The target, a peptidase propeptide and YPEB domain-containing protein, had this sequence: MVTLRISAVLFATALALSGTGTALAQGCLSPGEARQAVQNGEAISLSQVRGNLPGDVVSAQLCHGGGGLVYVVNVLGAGGKVERLQIDARSGAIAGR

The starting binder was a nanobody of 122 residues: EVQLVESGGGVVQPGGSLRLSCAASGFTVSSKVMFWYRQAAGIERELIASILRHGGTYYVDSVKGRFTISRDNSENTMYLQMNSLRAEDTGLYYCASPRRHPSANFEKSYYWGQGTLVTVSS

Backbone model:
């Protein structure tokens, strides 16, 4: 005996949440997500970022950029000014500003 | 003072091979990430390949499988082995190394060599 009463209840709620623009709200990966990205070869490690970048790195965070994963870094630049850079997380190249 | 000197460019037929060299002075090639960039007529310099301090490599899709970046610490030289060359590989090839202090200007954030010309033509 097939109970057809169930099918009407399932339609309205699930699809409303699938239209998710919410995936881009944060822009940056959590520490766990960043570790997974490094383990999967999607990003170079944070120690490689610090060791391969110009300047003294003050902070670094792995984030989504327009062309894939980037490290958003703050570095001590010329004249002691803190500069914010994006570093392509695969190549190690300065991605642009 | 830091200097980078590229060599090994030349004229080659499609399907041929060339090996580019980037001799470095003023730092050790294994102490920093190093890059190869290419500039074809009418376009800006484009990244081709990088080699990280610990030896990890990256290639853009258009050269992956055909080009190999490497370095020899005893000669303080980085290399780009280019195989299966195509006409679109024609351009001026630069090696690059990060400066100590970054700049908002991309080109001022690196040391650059003078470039070595690669021409792929029949």
């Amino acid at each position: 005996m097939v109970t057809l009463r169930i099918s009407a209840v399932l339609f309205a709620t699930a699809l409303a949440l699938s239209g998710t623009g919410t995936a881009l709200a944060q822009g940056c990966l959590s520490p766990g997500e960043a570790r997974q990205a490094v383990q999967n070869g999607e990003a170079i490690s944070l120690s490689q970022v610090r060791g391969n970048l110009p300047g003294d790195v003050v902070s670094a965070q792995l984030c989504h950029g327009g062309g894939g994963l980037v490290y958003v870094v703050n570095v001590l630049g010329a004249g002691g000014k803190v500069e914010r850079l994006q570093i392509d997380a695969r190549s190690g190249a300065i991605a642009g500003r | 003072e830091v200097q980078l000197v590229e060599s090994g460019g030349g004229v080659v037929q499609p399907g041929g091979s060339l090996r580019l060299s980037c001799a470095a002075s003023g730092f050790t090639v294994s102490s920093k990430v190093m890059f190869w960039y290419r500039q074809a007529a009418g376009i800006e310099r484009e990244l081709i390949a990088s080699i990280l301090r610990h030896g990890g490599t990256y290639y853009v899709d258009s050269v992956k499988g055909r080009f190999t970046i490497s370095r020899d610490n005893s000669e303080n030289t980085m290399y780009l082995q280019m195989n299966s060359l195509r006409a679109e590989d024609t351009g001026l090839y630069y090696c690059a190394s990060p400066r100590r202090h970054p700049s908002a200007n991309f080109e001022k954030s690196y040391y650059w060599g003078q470039g070595t010309l690669v021409t792929v033509s029949s």

The site on the target ran from Ile44 through a helix bearing Gln48, Gly51 and Asn52 to Leu53 and Pro54. It also took in strand residues, including Gly77, Ala78, Glu83 and Leu85, and a loop from Arg90 to Gly96. Residues are numbered sequentially along each chain, without an antibody scheme. All structures and effects on binding were computed, not measured. Each mutant was made from the best design so far, called the reference, and compared with it.

The first mutant combined F35V, R100K, P102N and Y110P. The binder's Phe35 had rested on target Gly92 and Ala93, Arg100 had shared a backbone hydrogen bond with Gly55, and Pro102 had lain against Leu85. Tyr110 had covered Ile94 and hydrogen-bonded to its backbone. The mutant was predicted to stick far worse than the reference. It could not be placed reliably, though removing two aromatic rings plausibly left the target loop poorly covered.

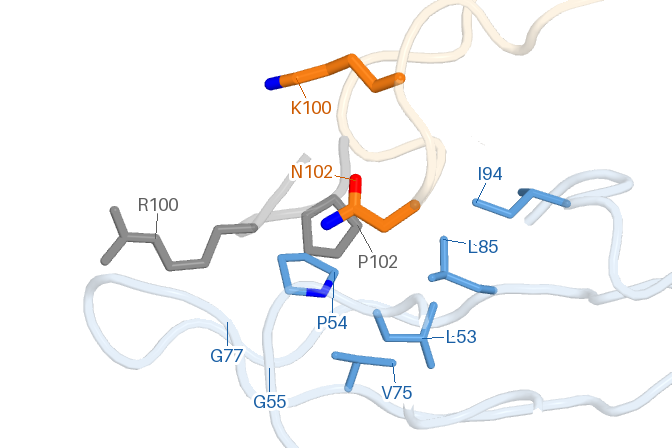
P102N and R100K near target Pro54, Gly55 and Leu85, with old side chains gray, new ones orange and target residues blue. Here and below, any dashes link polar atoms that lie close in one sampled model; the text follows the consensus of the predictions, so the two can differ.

F35W, L52Y, Y58T and R100W again altered Phe35 and Arg100, along with Leu52, which had touched target Ile44 and Asn52, and Tyr58, which had touched Arg90 and Ser91. These changes hurt predicted binding severely. No dependable pose emerged; the larger rings at positions 35 and 52 may have lacked room.

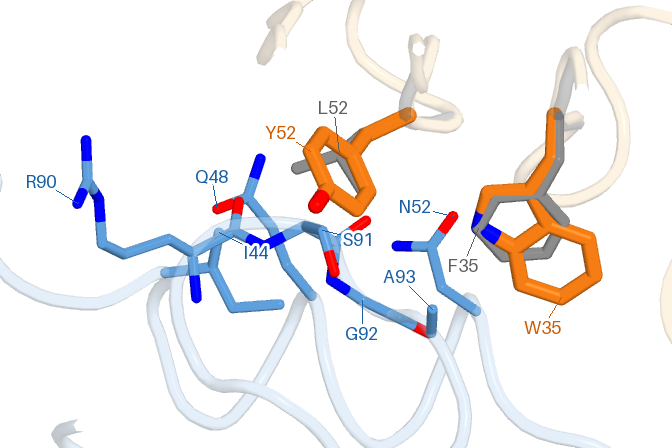
L52Y and F35W, laid onto the reference pose, near target Ile44, Asn52, Gly92 and Ala93.

L52H, R99I and Y110L replaced the leucine on target Ile44 and Asn52, an arginine grazing Pro54, and the tyrosine on Ile94. Against the reference, the computed result was far worse. The binding geometry was uncertain, but a polar ring in place of leucine and the loss of the tyrosine were both possible causes.

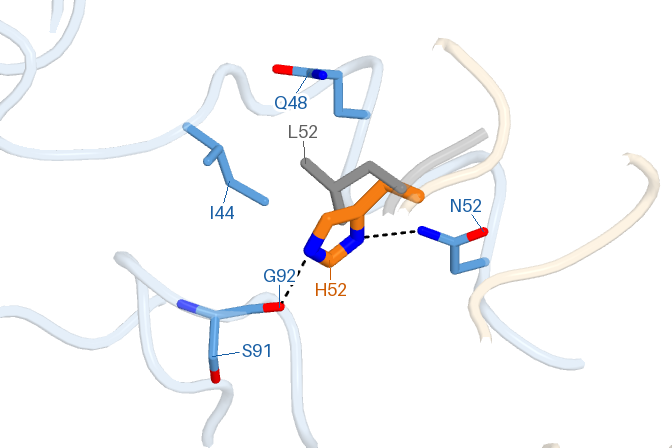
L52H among target Ile44, Gln48 and Asn52.

G56S added a small side chain at a CDR2 position that had made no lasting contact. The model suggested that affinity stayed about where it was. The serine only brushed target Gln48, and the starting design remained the reference.

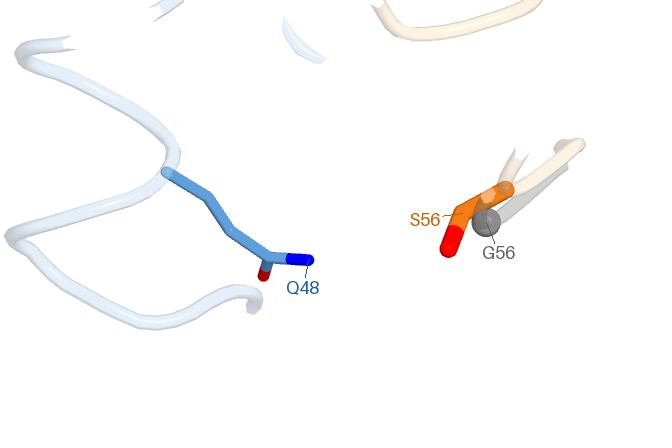
G56S beside target Gln48.

Y58E, R100Q, A104W and F106W came together. Tyr58 had lain on target Arg90 and Ser91, Arg100 had bonded to Gly55, Ala104 had lacked a steady partner, and Phe106 had grazed Ile94. As a set, they appeared to disfavor binding in the model. Glu58 kept the tyrosine's neighbors and formed a salt bridge with Arg90, Trp104 skimmed Glu83 and Leu85, and Trp106 settled on Ile94 and Gly96, while Gln100 lost the backbone bond. An ion pair must pay for shedding water and may not have made up for the aromatic ring, although no substitution was isolated.

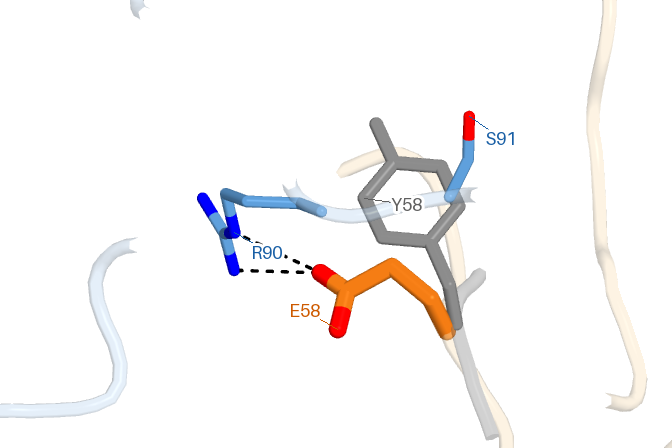
Y58E beside target Arg90 and Ser91.

S31H, R100H and P102V changed a serine that had just reached target Gly51, the arginine bonded to Gly55, and the proline on Leu85. The outcome was a predicted gain in binding, and this mutant became the reference. Val102 lay against Pro54 and Ile94, and the binder's Phe106 closed onto Ile94 as well. His31 had no steady contact, His100 only grazed Pro54, and the binder's His101 left Gly77. Better nonpolar packing may have outweighed these losses, but the credit could not be divided.

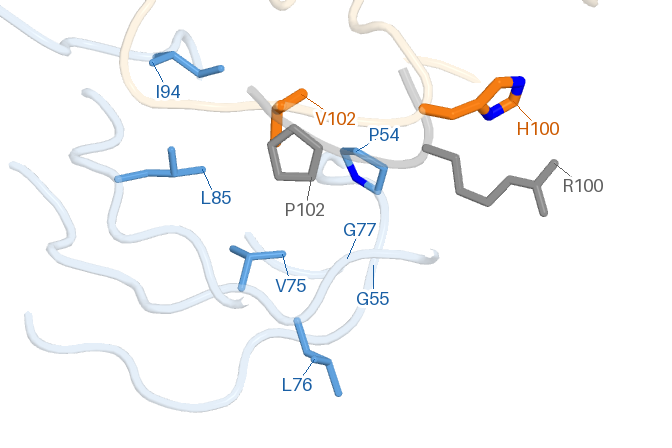
P102V and R100H near target Pro54, Gly55, Leu85 and Ile94.

The next mutant carried P98M and F106R with the reversions H100R and V102P. In the reference, Pro98 had scarcely touched target Asn52, His100 had grazed Pro54, Val102 had met Pro54 and Ile94, and Phe106 had rested on Ile94. This binder was predicted to stick better, and all four substitutions were carried forward. Met98 reached Leu53, Pro54 and Ile94, Pro102 lay on Pro54 and Leu85, and both new arginines kept their predecessors' contacts. Elsewhere, the binder's Arg53 leaned onto Asn52 and His101 regained Gly77. The flexible, nonpolar methionine probably suited the hydrophobic patch it now covered.

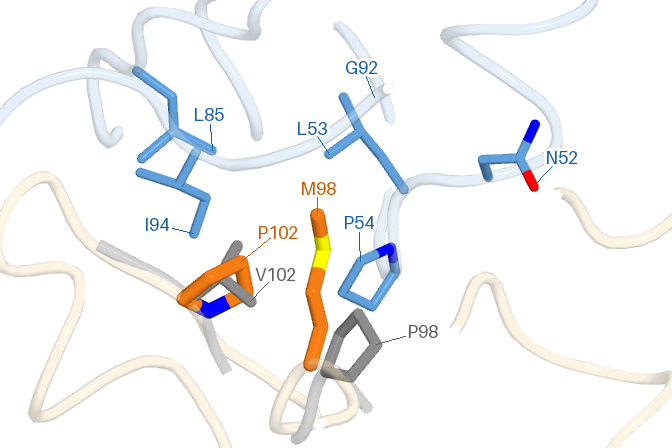
V102P and P98M near target Leu53, Pro54, Leu85 and Ile94.

M98P alone exchanged that methionine, on target Leu53, Pro54 and Ile94, for the original proline. The change hurt predicted binding greatly, and the complex could no longer be modelled with confidence. This isolated Met98 as important in this background, presumably because proline was too short to span the patch or constrained the CDR3 backbone.

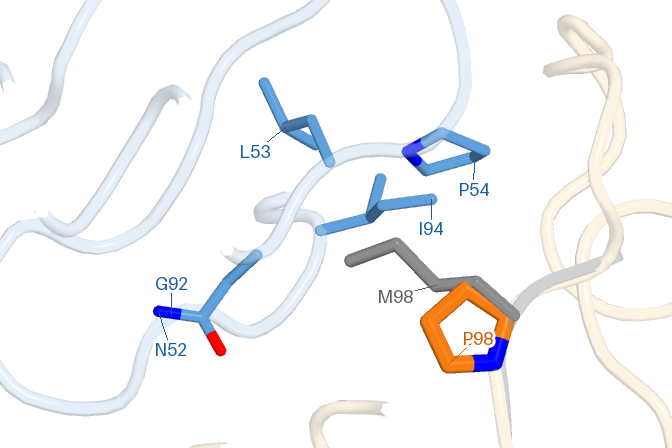
M98P, laid onto the reference pose, near target Leu53, Pro54 and Ile94.

V33I, F35H, R53Y and Y110T involved all three CDRs. Val33 had touched target Asn52, Arg53 had packed and hydrogen-bonded at Gly51 and Asn52, and Phe35 and Tyr110 had covered Gly92 through Ile94. Compared with the reference, the prediction was far worse. With no trustworthy pose the cause stayed open, though the substitutions may have loosened the hold on helix and loop at once.

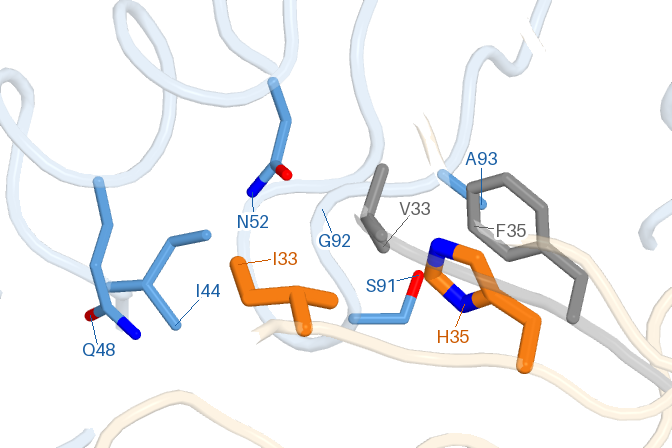
F35H and V33I near target Asn52, Gly92 and Ala93.

S50G, R99Y and Y110W replaced a serine hydrogen-bonded to the backbone of target Ser91, the arginine grazing Pro54, and the tyrosine bonded to Ile94. The model suggested much lower affinity and gave no reliable placement. Neither glycine nor tryptophan has a hydroxyl, so bonds to the target loop may have been lost.

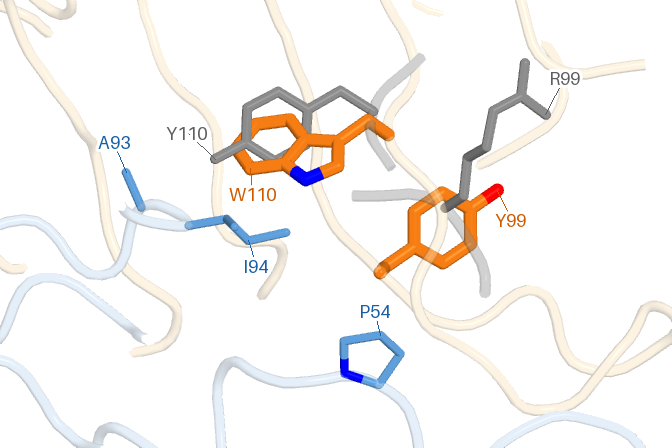
Y110W and R99Y, laid onto the reference pose, near target Pro54, Ala93 and Ile94.

G56S was then made in the current reference, where Gly56 still had no steady partner. Taken on its own, it appeared to favor binding in the model, and it was carried forward. Ser56 again only brushed target Gln48, and the binder's Arg53 lost its packing against Asn52. These contacts did not explain the gain, or why the same substitution had been neutral in the starting design.

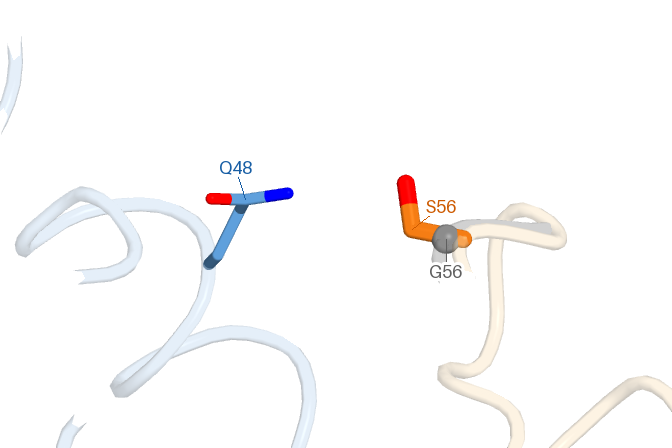
G56S next to target Gln48.

S50T added a methyl group to the serine bonded to the backbone of target Ser91. The outcome was a loss of predicted binding. Thr50 kept the hydrogen bond and also pressed against Ser91, so the extra contact may have reflected crowding by the branched side chain.

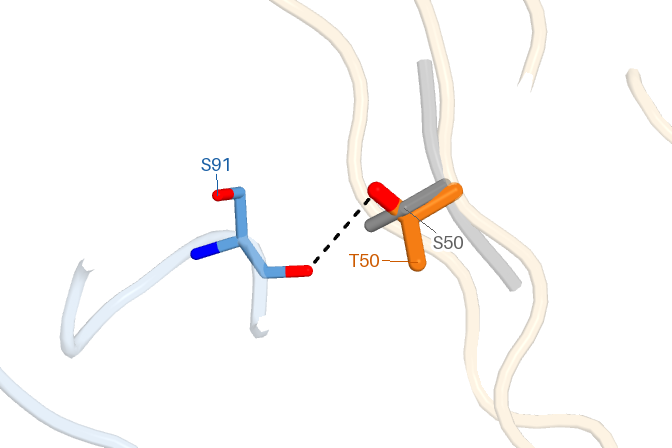
S50T beside target Ser91.

L52V shortened the side chain resting on target Ile44 and Asn52. The binder bearing it was expected to stick far worse than the reference. Val52 only skimmed Ile44, Gln48 and Ser91, and neighboring Arg53 lost its hydrogen bonds to Gly51 and Asn52. Elsewhere in the binder, Met98 traded Pro54 for Ile94, Val33 gained a backbone bond to Asn52, and Lys64 approached the like-charged Arg90. Leucine's reach apparently kept CDR2 seated against the helix.

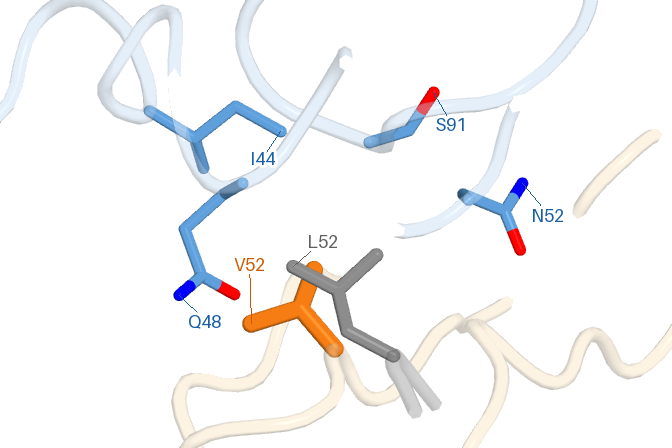
L52V among target Ile44, Gln48, Asn52 and Ser91.

V33N put an amide in place of the valine lying on target Asn52. The change hurt binding in the prediction. Asn33 still touched Asn52, made a backbone hydrogen bond to it and bonded to the backbone of Gln48, but Asn52 lost its contact with the binder's Leu52 and its bond with Arg53. The new polar interactions seemed to come at the expense of existing ones.

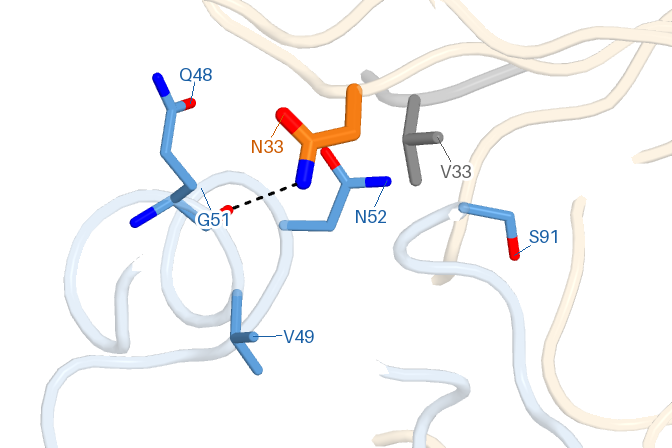
V33N near target Gln48, Gly51 and Asn52.

S103K replaced a serine in light contact with target Glu83, Leu85 and Ile94. Against the reference, it was computed to be worse. Lys103 formed a salt bridge with Glu83, which perhaps did not repay the cost of desolvating and immobilizing a long, charged side chain.

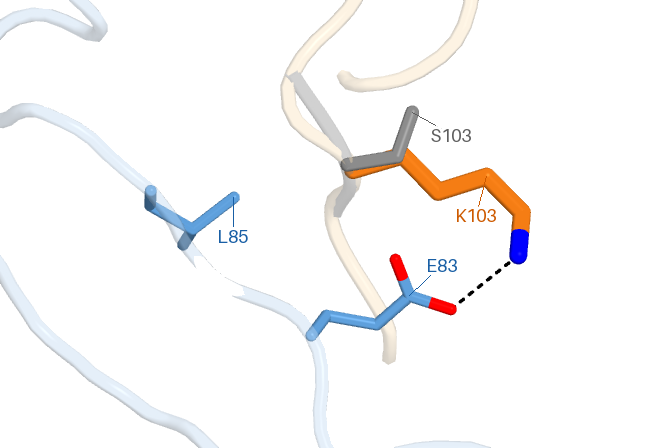
S103K near target Glu83 and Leu85.

H54Y, R100V and H101I were made together. The binder's His54 and Arg100 had grazed target Gln48 and Pro54, respectively, while His101 had lain on Gly77 and Ala78 and bonded to the Ala78 backbone. The model suggested that affinity fell far below that of the reference. Tyr54 and Ile101 found no steady partners, Val100 still grazed Pro54, and the binder's Pro102 shifted from Pro54 to Val75. Losing His101's hold on the strand was the likeliest cause, though it was not tested alone.

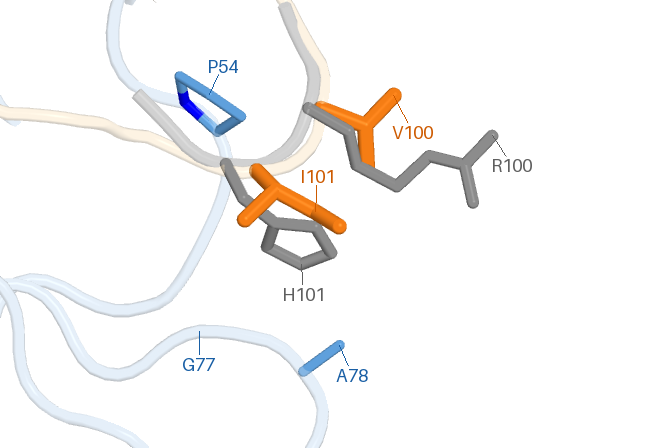
H101I and R100V near target Pro54, Gly77 and Ala78.

The best design overall differed from the start by S31H, G56S, P98M and F106R. It was predicted to bind far better, with a confidently modelled interface, and had this sequence: EVQLVESGGGVVQPGGSLRLSCAASGFTVSHKVMFWYRQAAGIERELIASILRHGSTYYVDSVKGRFTISRDNSENTMYLQMNSLRAEDTGLYYCASMRRHPSANREKSYYWGQGTLVTVSS

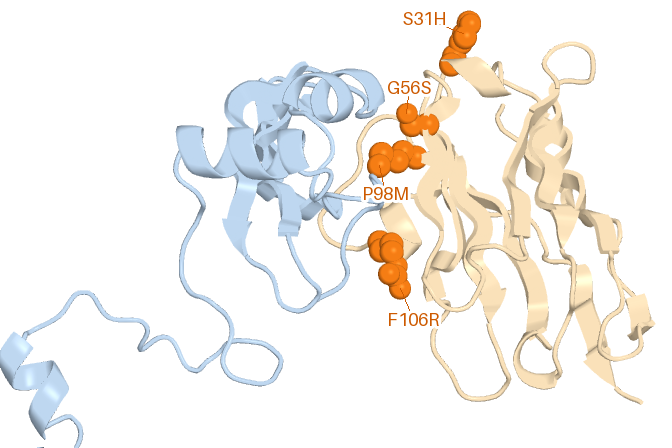
The whole final complex, with the target pale blue, the binder pale orange and the side chains that differ from the start as orange spheres.

For this target, the predictions favored nonpolar side chains with enough reach, supported by hydrogen bonds to the target's backbone. Single substitutions gave the clearest evidence: in the binder, methionine was preferred at position 98 against target Leu53 and Pro54, leucine at 52 against Ile44 and Asn52, nonpolar valine at 33 against Asn52, and small serine at 50 for the bond to Ser91. Serine at 56 helped in only one of two backgrounds.

Other positions were changed only in groups, so their roles were less certain. The predictions favored keeping the binder's aromatic Phe35, Tyr58 and Tyr110 along the target loop from Arg90 to Ile94, Arg53 bonded to the helix, His101 bonded to Ala78, and a compact nonpolar residue at 102. They disfavored shortening Leu52, proline at 98, branching at 50, an amide at 33 and most wholesale changes to the contact residues. Neither mutant that gained a salt bridge, to target Glu83 or Arg90, was predicted to bind better.